Nanobody mutants against a DUF3592 domain-containing protein from Bacillota

Target sequence: MKKLQINCTQTTQGRVKQLKSKGQDFPTIITVEYEVDSTFYEIRESIKLKSQPIRKGSITIGQKKVAIMGSSSVGSLVKVNYNPDNPSEAYLADNIGKVNV

Starting nanobody sequence: QVQLVESGGSLVQPGGSLRLSCAASGRTDSIGITGWFRQAPGKEREFVAAIQILLGNTNYADSAKGRFTLSRDNTKNTVYLQMNSLKPDDTAVYYCAATLRLTISSSAERYDYWGQGTQVTVSS

Here is the predicted structure of the unmutated complex.
Amino acid sequence: MKKLQINCTQTTQGRVKQLKSKGQDFPTIITVEYEVDSTFYEIRESIKLKSQPIRKGSITIGQKKVAIMGSSSVGSLVKVNYNPDNPSEAYLADNIGKVNV
Amino acid sequence: QVQLVESGGSLVQPGGSLRLSCAASGRTDSIGITGWFRQAPGKEREFVAAIQILLGNTNYADSAKGRFTLSRDNTKNTVYLQMNSLKPDDTAVYYCAATLRLTISSSAERYDYWGQGTQVTVSS
């Protein structure tokens, strides 16, 4: 992960091709297509989650899991960081975080 | 199903400034690139500048570099072209164009949606 982030020094726009969920307790897999120098590439990642408090007024009444990268839909744009020397090496710029159990 | 409406075209003296706006409506969340082209009478439509909507990266034609600045306000789905140090050669109809493509092109056929155009006239 750190090596991937160090090597992926360029950013491009990617488009969400697919969102695939295997169920309530499994991560959603996001498939993103992007273009570098007239060649198309594709990456797949598990959408990373964070805890967010559920509030009623000023009182916290629970916790929910939300996507660190925000909501996504097929056809929407996302930021892709890629290695200019090997553009198939890439990751979603906003999908960075620790997965909480 | 994107609609583009330009505004801000006017008569201005040489050396003056003008700001053009391009407001997008419809399915704007899928627009990857918005740009400006211009067409003077008897000439072909010419690339001026374009911006990647998500990243904010810009590209300018040589004739625009240093004088024109492209910016965006994604909360209003609007792109702005600030034109400074205007010359008579900048006289043209300016067209806003948009595409779902992800990378900027100076080629007009790569743009899927077009506005009606706004006239800019630089004359004393």
């Amino acid at each position: 992960m750190k090596k991937l982030q160090i090597n992926c020094t360029q950013t491009t726009q990617g488009r969400v091709k697919q969102l695939k969920s295997k169920g309530q307790d499994f991560p959603t897999i996001i498939t993103v297509e992007y273009e570098v120098d007239s060649t198309f590439y594709e990456i797949r990642e598990s959408i990373k989650l964070k805890s967010q408090p559920i509030r009623k007024g000023s009182i916290t009444i629970g916790q929910k899991k939300v996507a660190i990268m925000g909501s996504s839909s097929v056809g929407s744009l996302v930021k892709v960081n890629y290695n200019p020397d090997n553009p198939s090496e890439a990751y979603l710029a906003d999908n960075i975080g620790k997965v909480n159990v | 199903q994107v609609q583009l409406v330009e505004s801000g075209g006017s008569l201005v003296q040489p050396g003056g400034s003008l700001r053009l706006s391009c407001a997008a409506s419809g399915r704007t969340d899928s627009i990857g690139i918005t740009g400006w082209f211009r067409q003077a009478p008897g000439k072909e439509r010419e690339f001026v500048a374009a911006i990647q909507i998500l990243l904010g990266n810009t590209n300018y034609a040589d004739s625009a570099k240093g004088r024109f600045t492209l910016s965006r306000d994604n909360t209003k789905n609007t792109v702005y072209l600030q034109m400074n140090s205007l010359k008579p050669d900048d006289t043209a109809v300016y067209y806003c164009a948009a595409t779902l493509r992800l990378t900027i092109s100076s080629s007009a056929e790569r743009y899927d949606y077009w506005g009606q155009g706004t006239q800019v006239t630089v004359s004393s």

The site spans target strand residues T11 to R15, E33 to E35 and G75 to K79, plus loop residues S73 and V74. The nanobody starts with backbone hydrogen bonds from its S30 and L100 to target R15, and from its G32, L54, L55 and L102 to target Q13. Its Q52 rests against Q13, and its T103 hydrogen-bonds to target E35.

All structures and outcomes here are computed, not measured. Numbering is sequential along each chain, with no antibody scheme. Every change is in the nanobody, and each mutant is compared with the template, the best design so far.

1. For binding to the target, is the S30T, L54I mutant an upgrade or a downgrade? Result: a predicted downgrade. In CDR1, T30 keeps the backbone bond to target R15 and adds contact with G75. In CDR2, I54 loses target V78, while its neighbor L55 loses target K79 and its backbone bond to Q13. Isoleucine branches nearer the backbone than leucine and may unsettle this loop, though neither change is tested alone.

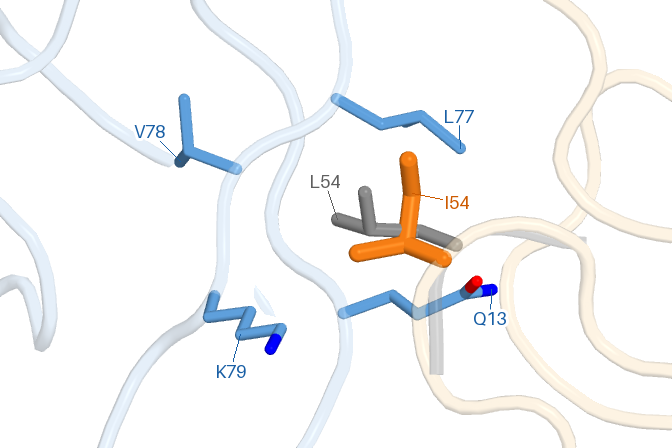
L54I beside target Q13, L77, V78 and K79, with the old side chain gray, the new one orange and target residues blue. These views use one predicted model apiece and draw its polar contacts as dashes; only those that persist from model to model count as bonds in the text.

2. In which direction do L100E and L102F push binding? Result: steeply downward, in the prediction. In the template's CDR3, L100 bonds to target R15 and L102 lies along target Q13, G14 and R15. The mutant cannot be placed reliably on the target. The added charge or the bulky ring could be responsible.

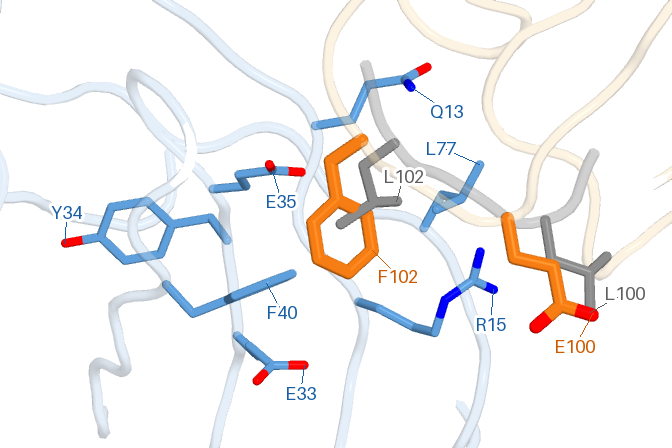
L102F and L100E near target Q13, R15, E33, Y34 and E35.

3. If the template acquires L100E and L102H, which way does binding move? Result: most likely far downward, according to the model. Again no dependable binding mode emerges. Histidine, like phenylalanine, may be too rigid for the space L102 fills over target G14, but both mutants also carry L100E, so the cause stays open.

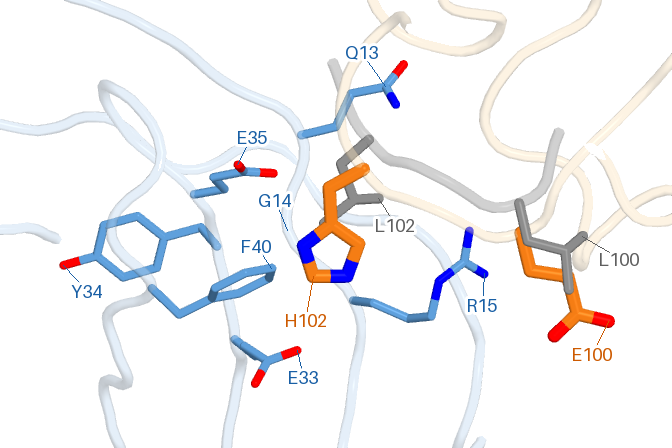
L102H and L100E near target Q13, G14, R15 and Y34.

4. Imagine a nanobody differing from the template only by S30G and L100F. How does its affinity compare? Result: it is predicted to be higher, and this mutant becomes the template. Both positions keep their backbone bonds to target R15, so the contacts do not explain the gain. Glycine may let CDR1 settle more easily, or the phenyl ring may suit the neighborhood of the arginine.

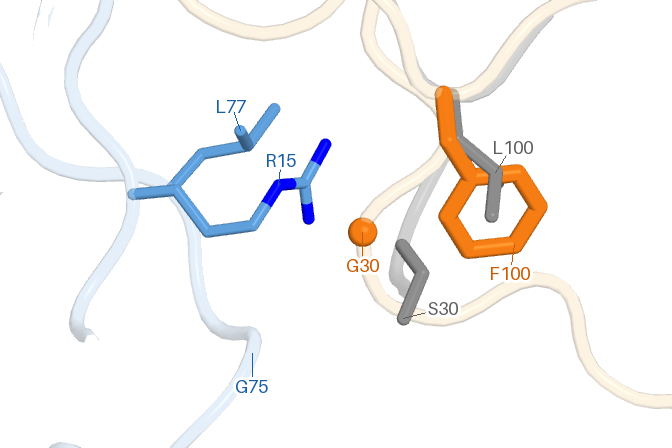
S30G and L100F near target R15, G75 and L77.

5. Is the G30D, L102M mutant preferred over the template for engaging the target? Result: no, the template is predicted to bind far better. G30 bonds to target R15, and L102 now touches target Y34 as well as Q13 to R15. With aspartate and the more flexible methionine in their places, the modelled complex becomes too uncertain to assign contacts.

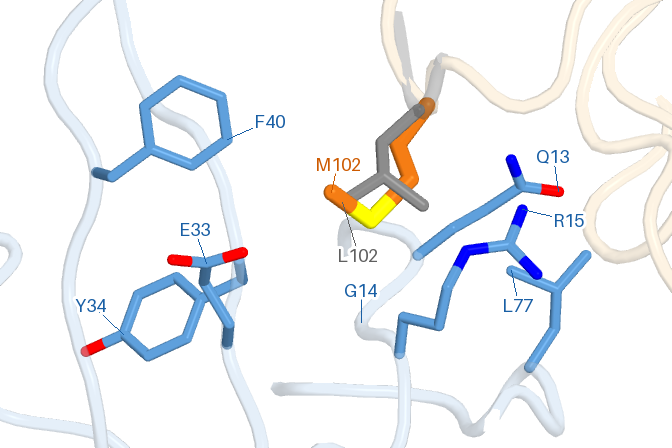
L102M near target Q13, G14, R15 and Y34.

6. Do G30A and F100S raise binding? Result: they don't; they lower predicted binding. Both backbone bonds to target R15 survive, so the contacts offer no explanation. The loss may reflect giving up glycine's flexibility, phenylalanine's broad nonpolar surface, or both.

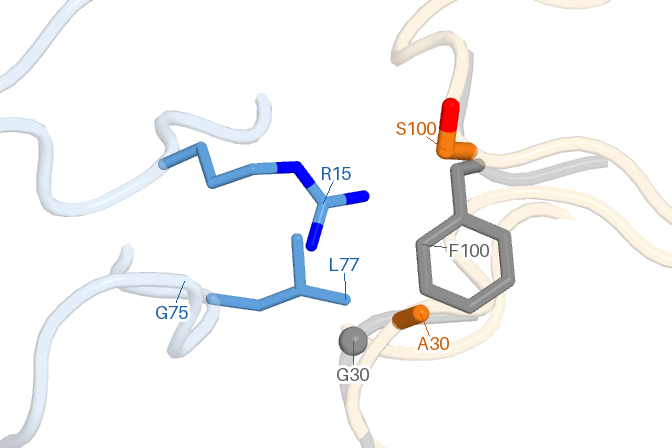
G30A and F100S near target R15, G75 and L77.

7. Is the I31L, L54Q mutant a step up or a step down? Result: a large predicted step down. Position 31 only grazes target L77 with either side chain. Q54 loses contact with target K79, and L55 loses its backbone bond to target Q13. A polar amide probably suits the nonpolar patch at target L77 and V78 less well than leucine does.

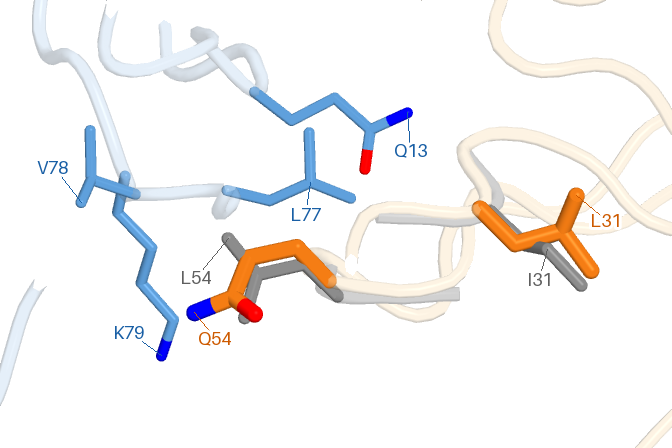
L54Q and I31L near target Q13, L77, V78 and K79.

8. Which way does L55K push binding? Result: sharply downward, as modelled. L55 nestles against target T11, T12, Q13 and K79, whereas the lysine mutant finds no convincing placement. This single change brings a positive charge near target K79 and removes a compact nonpolar side chain, and either could be costly.

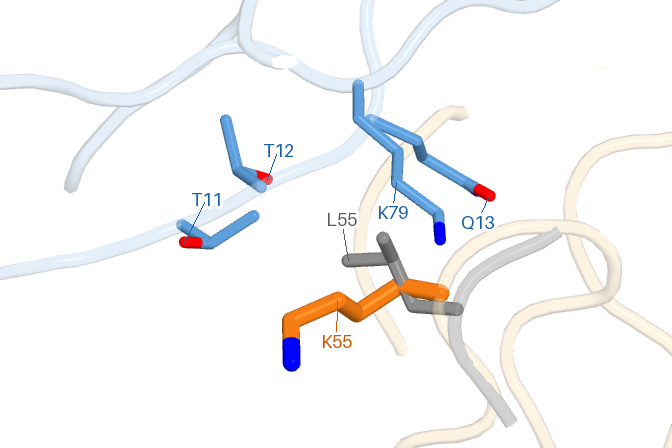
L55K near target T11, T12, Q13 and K79.

9. Suppose the template takes on I33V and I102 in place of L102 (L102I). Where does binding go? Result: it is expected to fall a long way. Shortening nanobody I33 removes its faint touch on target Q13. I102 keeps its bond to Q13 and its contact with Y34, but trades target G14 and R15 for E35. Leucine's shape therefore seems to matter here, although I33V may contribute.

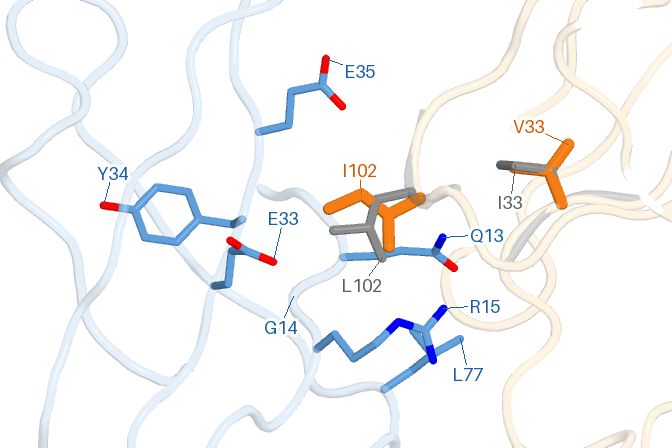
L102I and I33V near target Q13, G14, R15, Y34 and E35.

10. How does the affinity of an L54I, L55M mutant compare with the template's? Result: it is predicted to be much lower. The two leucines cover target T11 to Q13 and L77 to K79, and without them no reliable arrangement is found. Both replacements are nonpolar, which suggests that hydrophobicity alone is not enough.

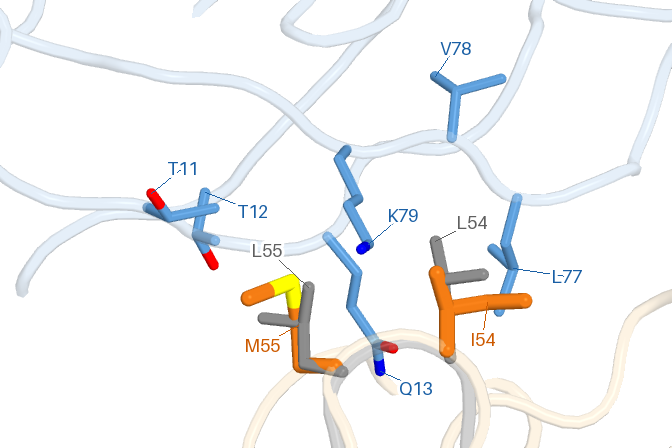
L55M and L54I near target T11 to Q13 and L77 to K79.

11. Is the G32I, F100M mutant favored over the template? Result: no, the template's computed binding is far stronger. G32 and F100 make backbone bonds to target Q13 and R15, respectively, but the mutant's position on the target is uncertain. A large branched side chain at 32 may crowd a close backbone approach, though the lost ring at 100 could also matter.

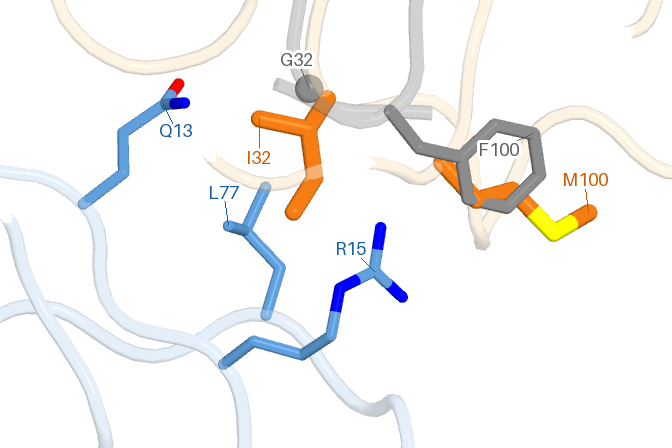
G32I and F100M near target Q13, R15 and L77.

12. Do G30S and Q52N strengthen binding? Result: they don't; predicted binding drops greatly. S30 keeps the bond to target R15, and the shorter N52 gains a hydrogen bond to target Q13. However, L54 and L55 lose their backbone bonds to Q13, and L102 leaves target G14. The new bond apparently fails to repay these losses.

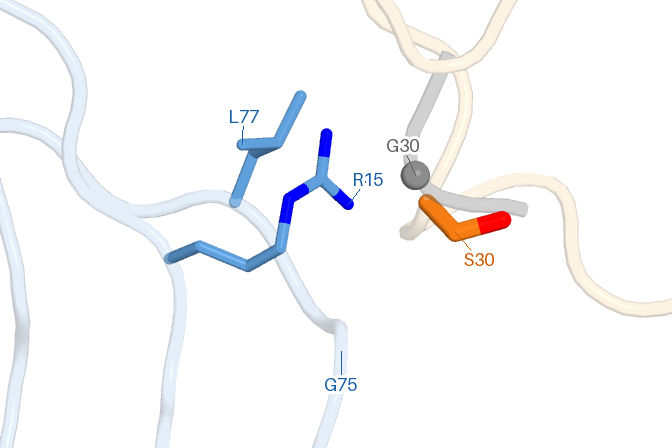
G30S near target R15, G75 and L77.

13. Are Q52N and F100E together an upgrade or a downgrade? Result: a downgrade in predicted binding. N52 still touches target Q13, and E100 keeps the backbone bond to target R15 without forming a salt bridge. L54 loses its backbone bond to Q13, and L55 loses that residue altogether. Both Q52N mutants lose these backbone bonds, suggesting that glutamine helps position CDR2.

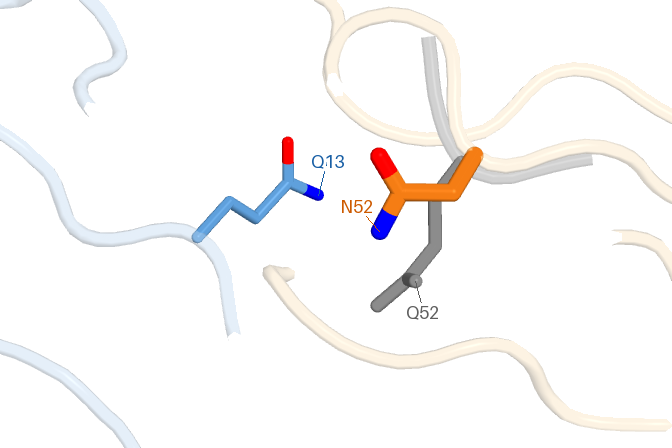
Q52N beside target Q13.

14. In which direction does T34M move binding? Result: upward, in the prediction, and the mutant becomes the template. Neither threonine nor methionine at this CDR1 position makes lasting contact with the target. The effect is presumably indirect, perhaps through better packing inside the nanobody beneath its loops.

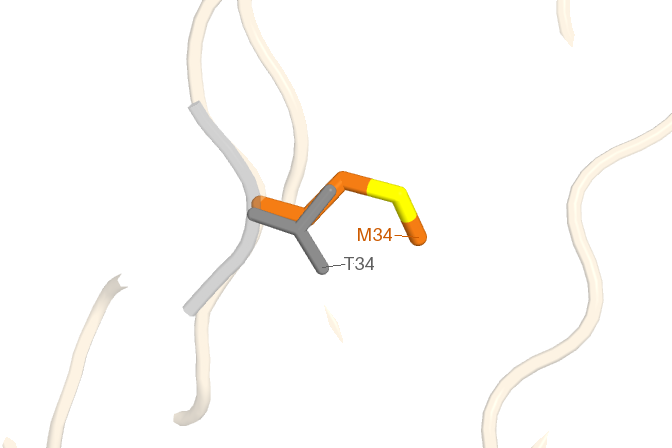
T34M, with no target residue close enough to be drawn.

15. If the template acquires D29F and G32A, what happens to binding? Result: it is expected to rise, and both changes join the template. D29 only brushes target S73 and S76, whereas F29 lies against G75 and S76. A32 keeps the backbone bond to target Q13 and adds contact with L77. Both changes bring nonpolar surface to this stretch, a plausible source of their shared gain.

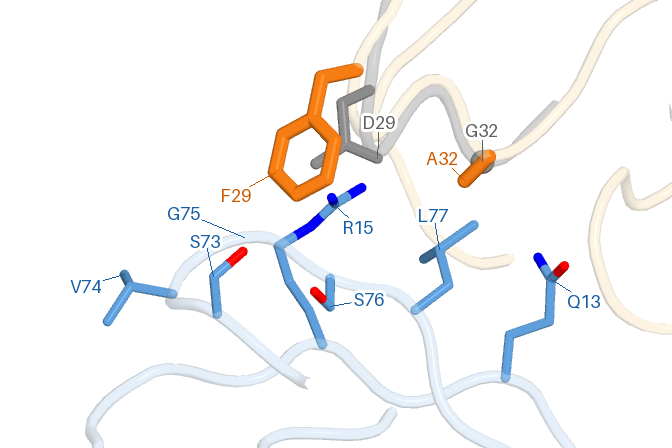
G32A and D29F near target Q13, S73, G75, S76 and L77.

16. Imagine the template with only L55F added. How does its affinity compare? Result: the predicted affinity is much lower. F55 touches target T11, T12, Q13 and K79 just as L55 does, so the contacts do not explain the drop. A broad, flat ring may fit this surface less well than leucine.

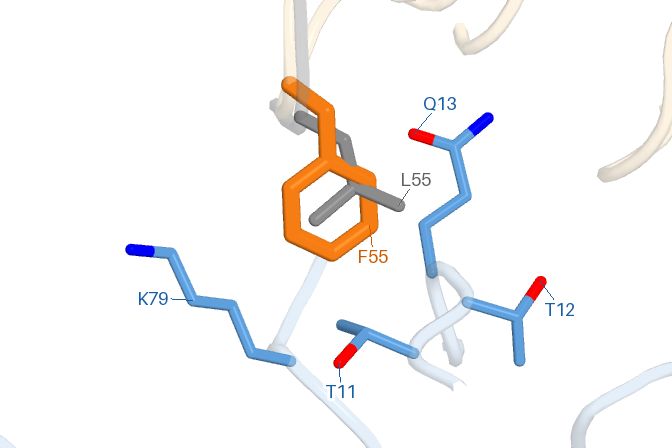
L55F near target T11, T12, Q13 and K79.

The best design overall is mutant 15, which carries D29F, S30G, G32A, T34M and L100F. It is predicted to bind far better than the starting nanobody, with a confidently modelled interface.

Final nanobody sequence: QVQLVESGGSLVQPGGSLRLSCAASGRTFGIAIMGWFRQAPGKEREFVAAIQILLGNTNYADSAKGRFTLSRDNTKNTVYLQMNSLKPDDTAVYYCAATFRLTISSSAERYDYWGQGTQVTVSS

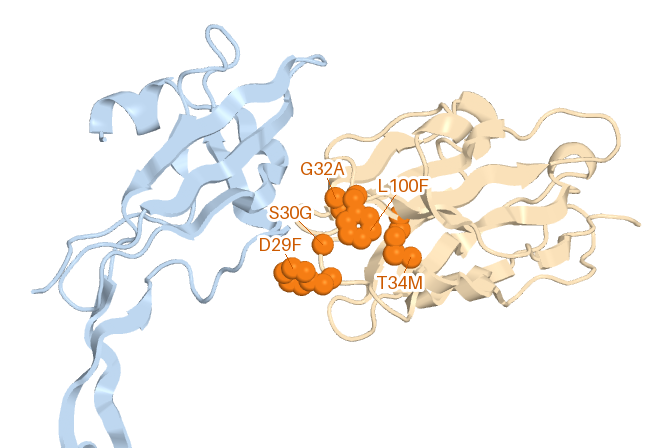
The whole final complex, with the target pale blue, the nanobody pale orange and side chains that differ from the start as orange spheres.

What does this target want from a binder? The predictions favor backbone hydrogen bonds to target Q13, from nanobody positions 32, 54 and 102, and to target R15, from positions 30 and 100. Around these they favor leucine at 54, 55 and 102, and glutamine at 52, while the untested T103 bonds to target E35. They also favor glycine at 30 with phenylalanine at 100, phenylalanine at 29 with alanine at 32 against target G75 to L77, and methionine at 34 behind the interface.

They disfavor lysine or phenylalanine at 55, the clearest warnings because each is tested alone. On the weaker evidence of paired changes, they also argue against replacing L54 or L102, shortening Q52, placing a bulky residue at 32, or putting an acid at 30 or 100, even with target R15 nearby.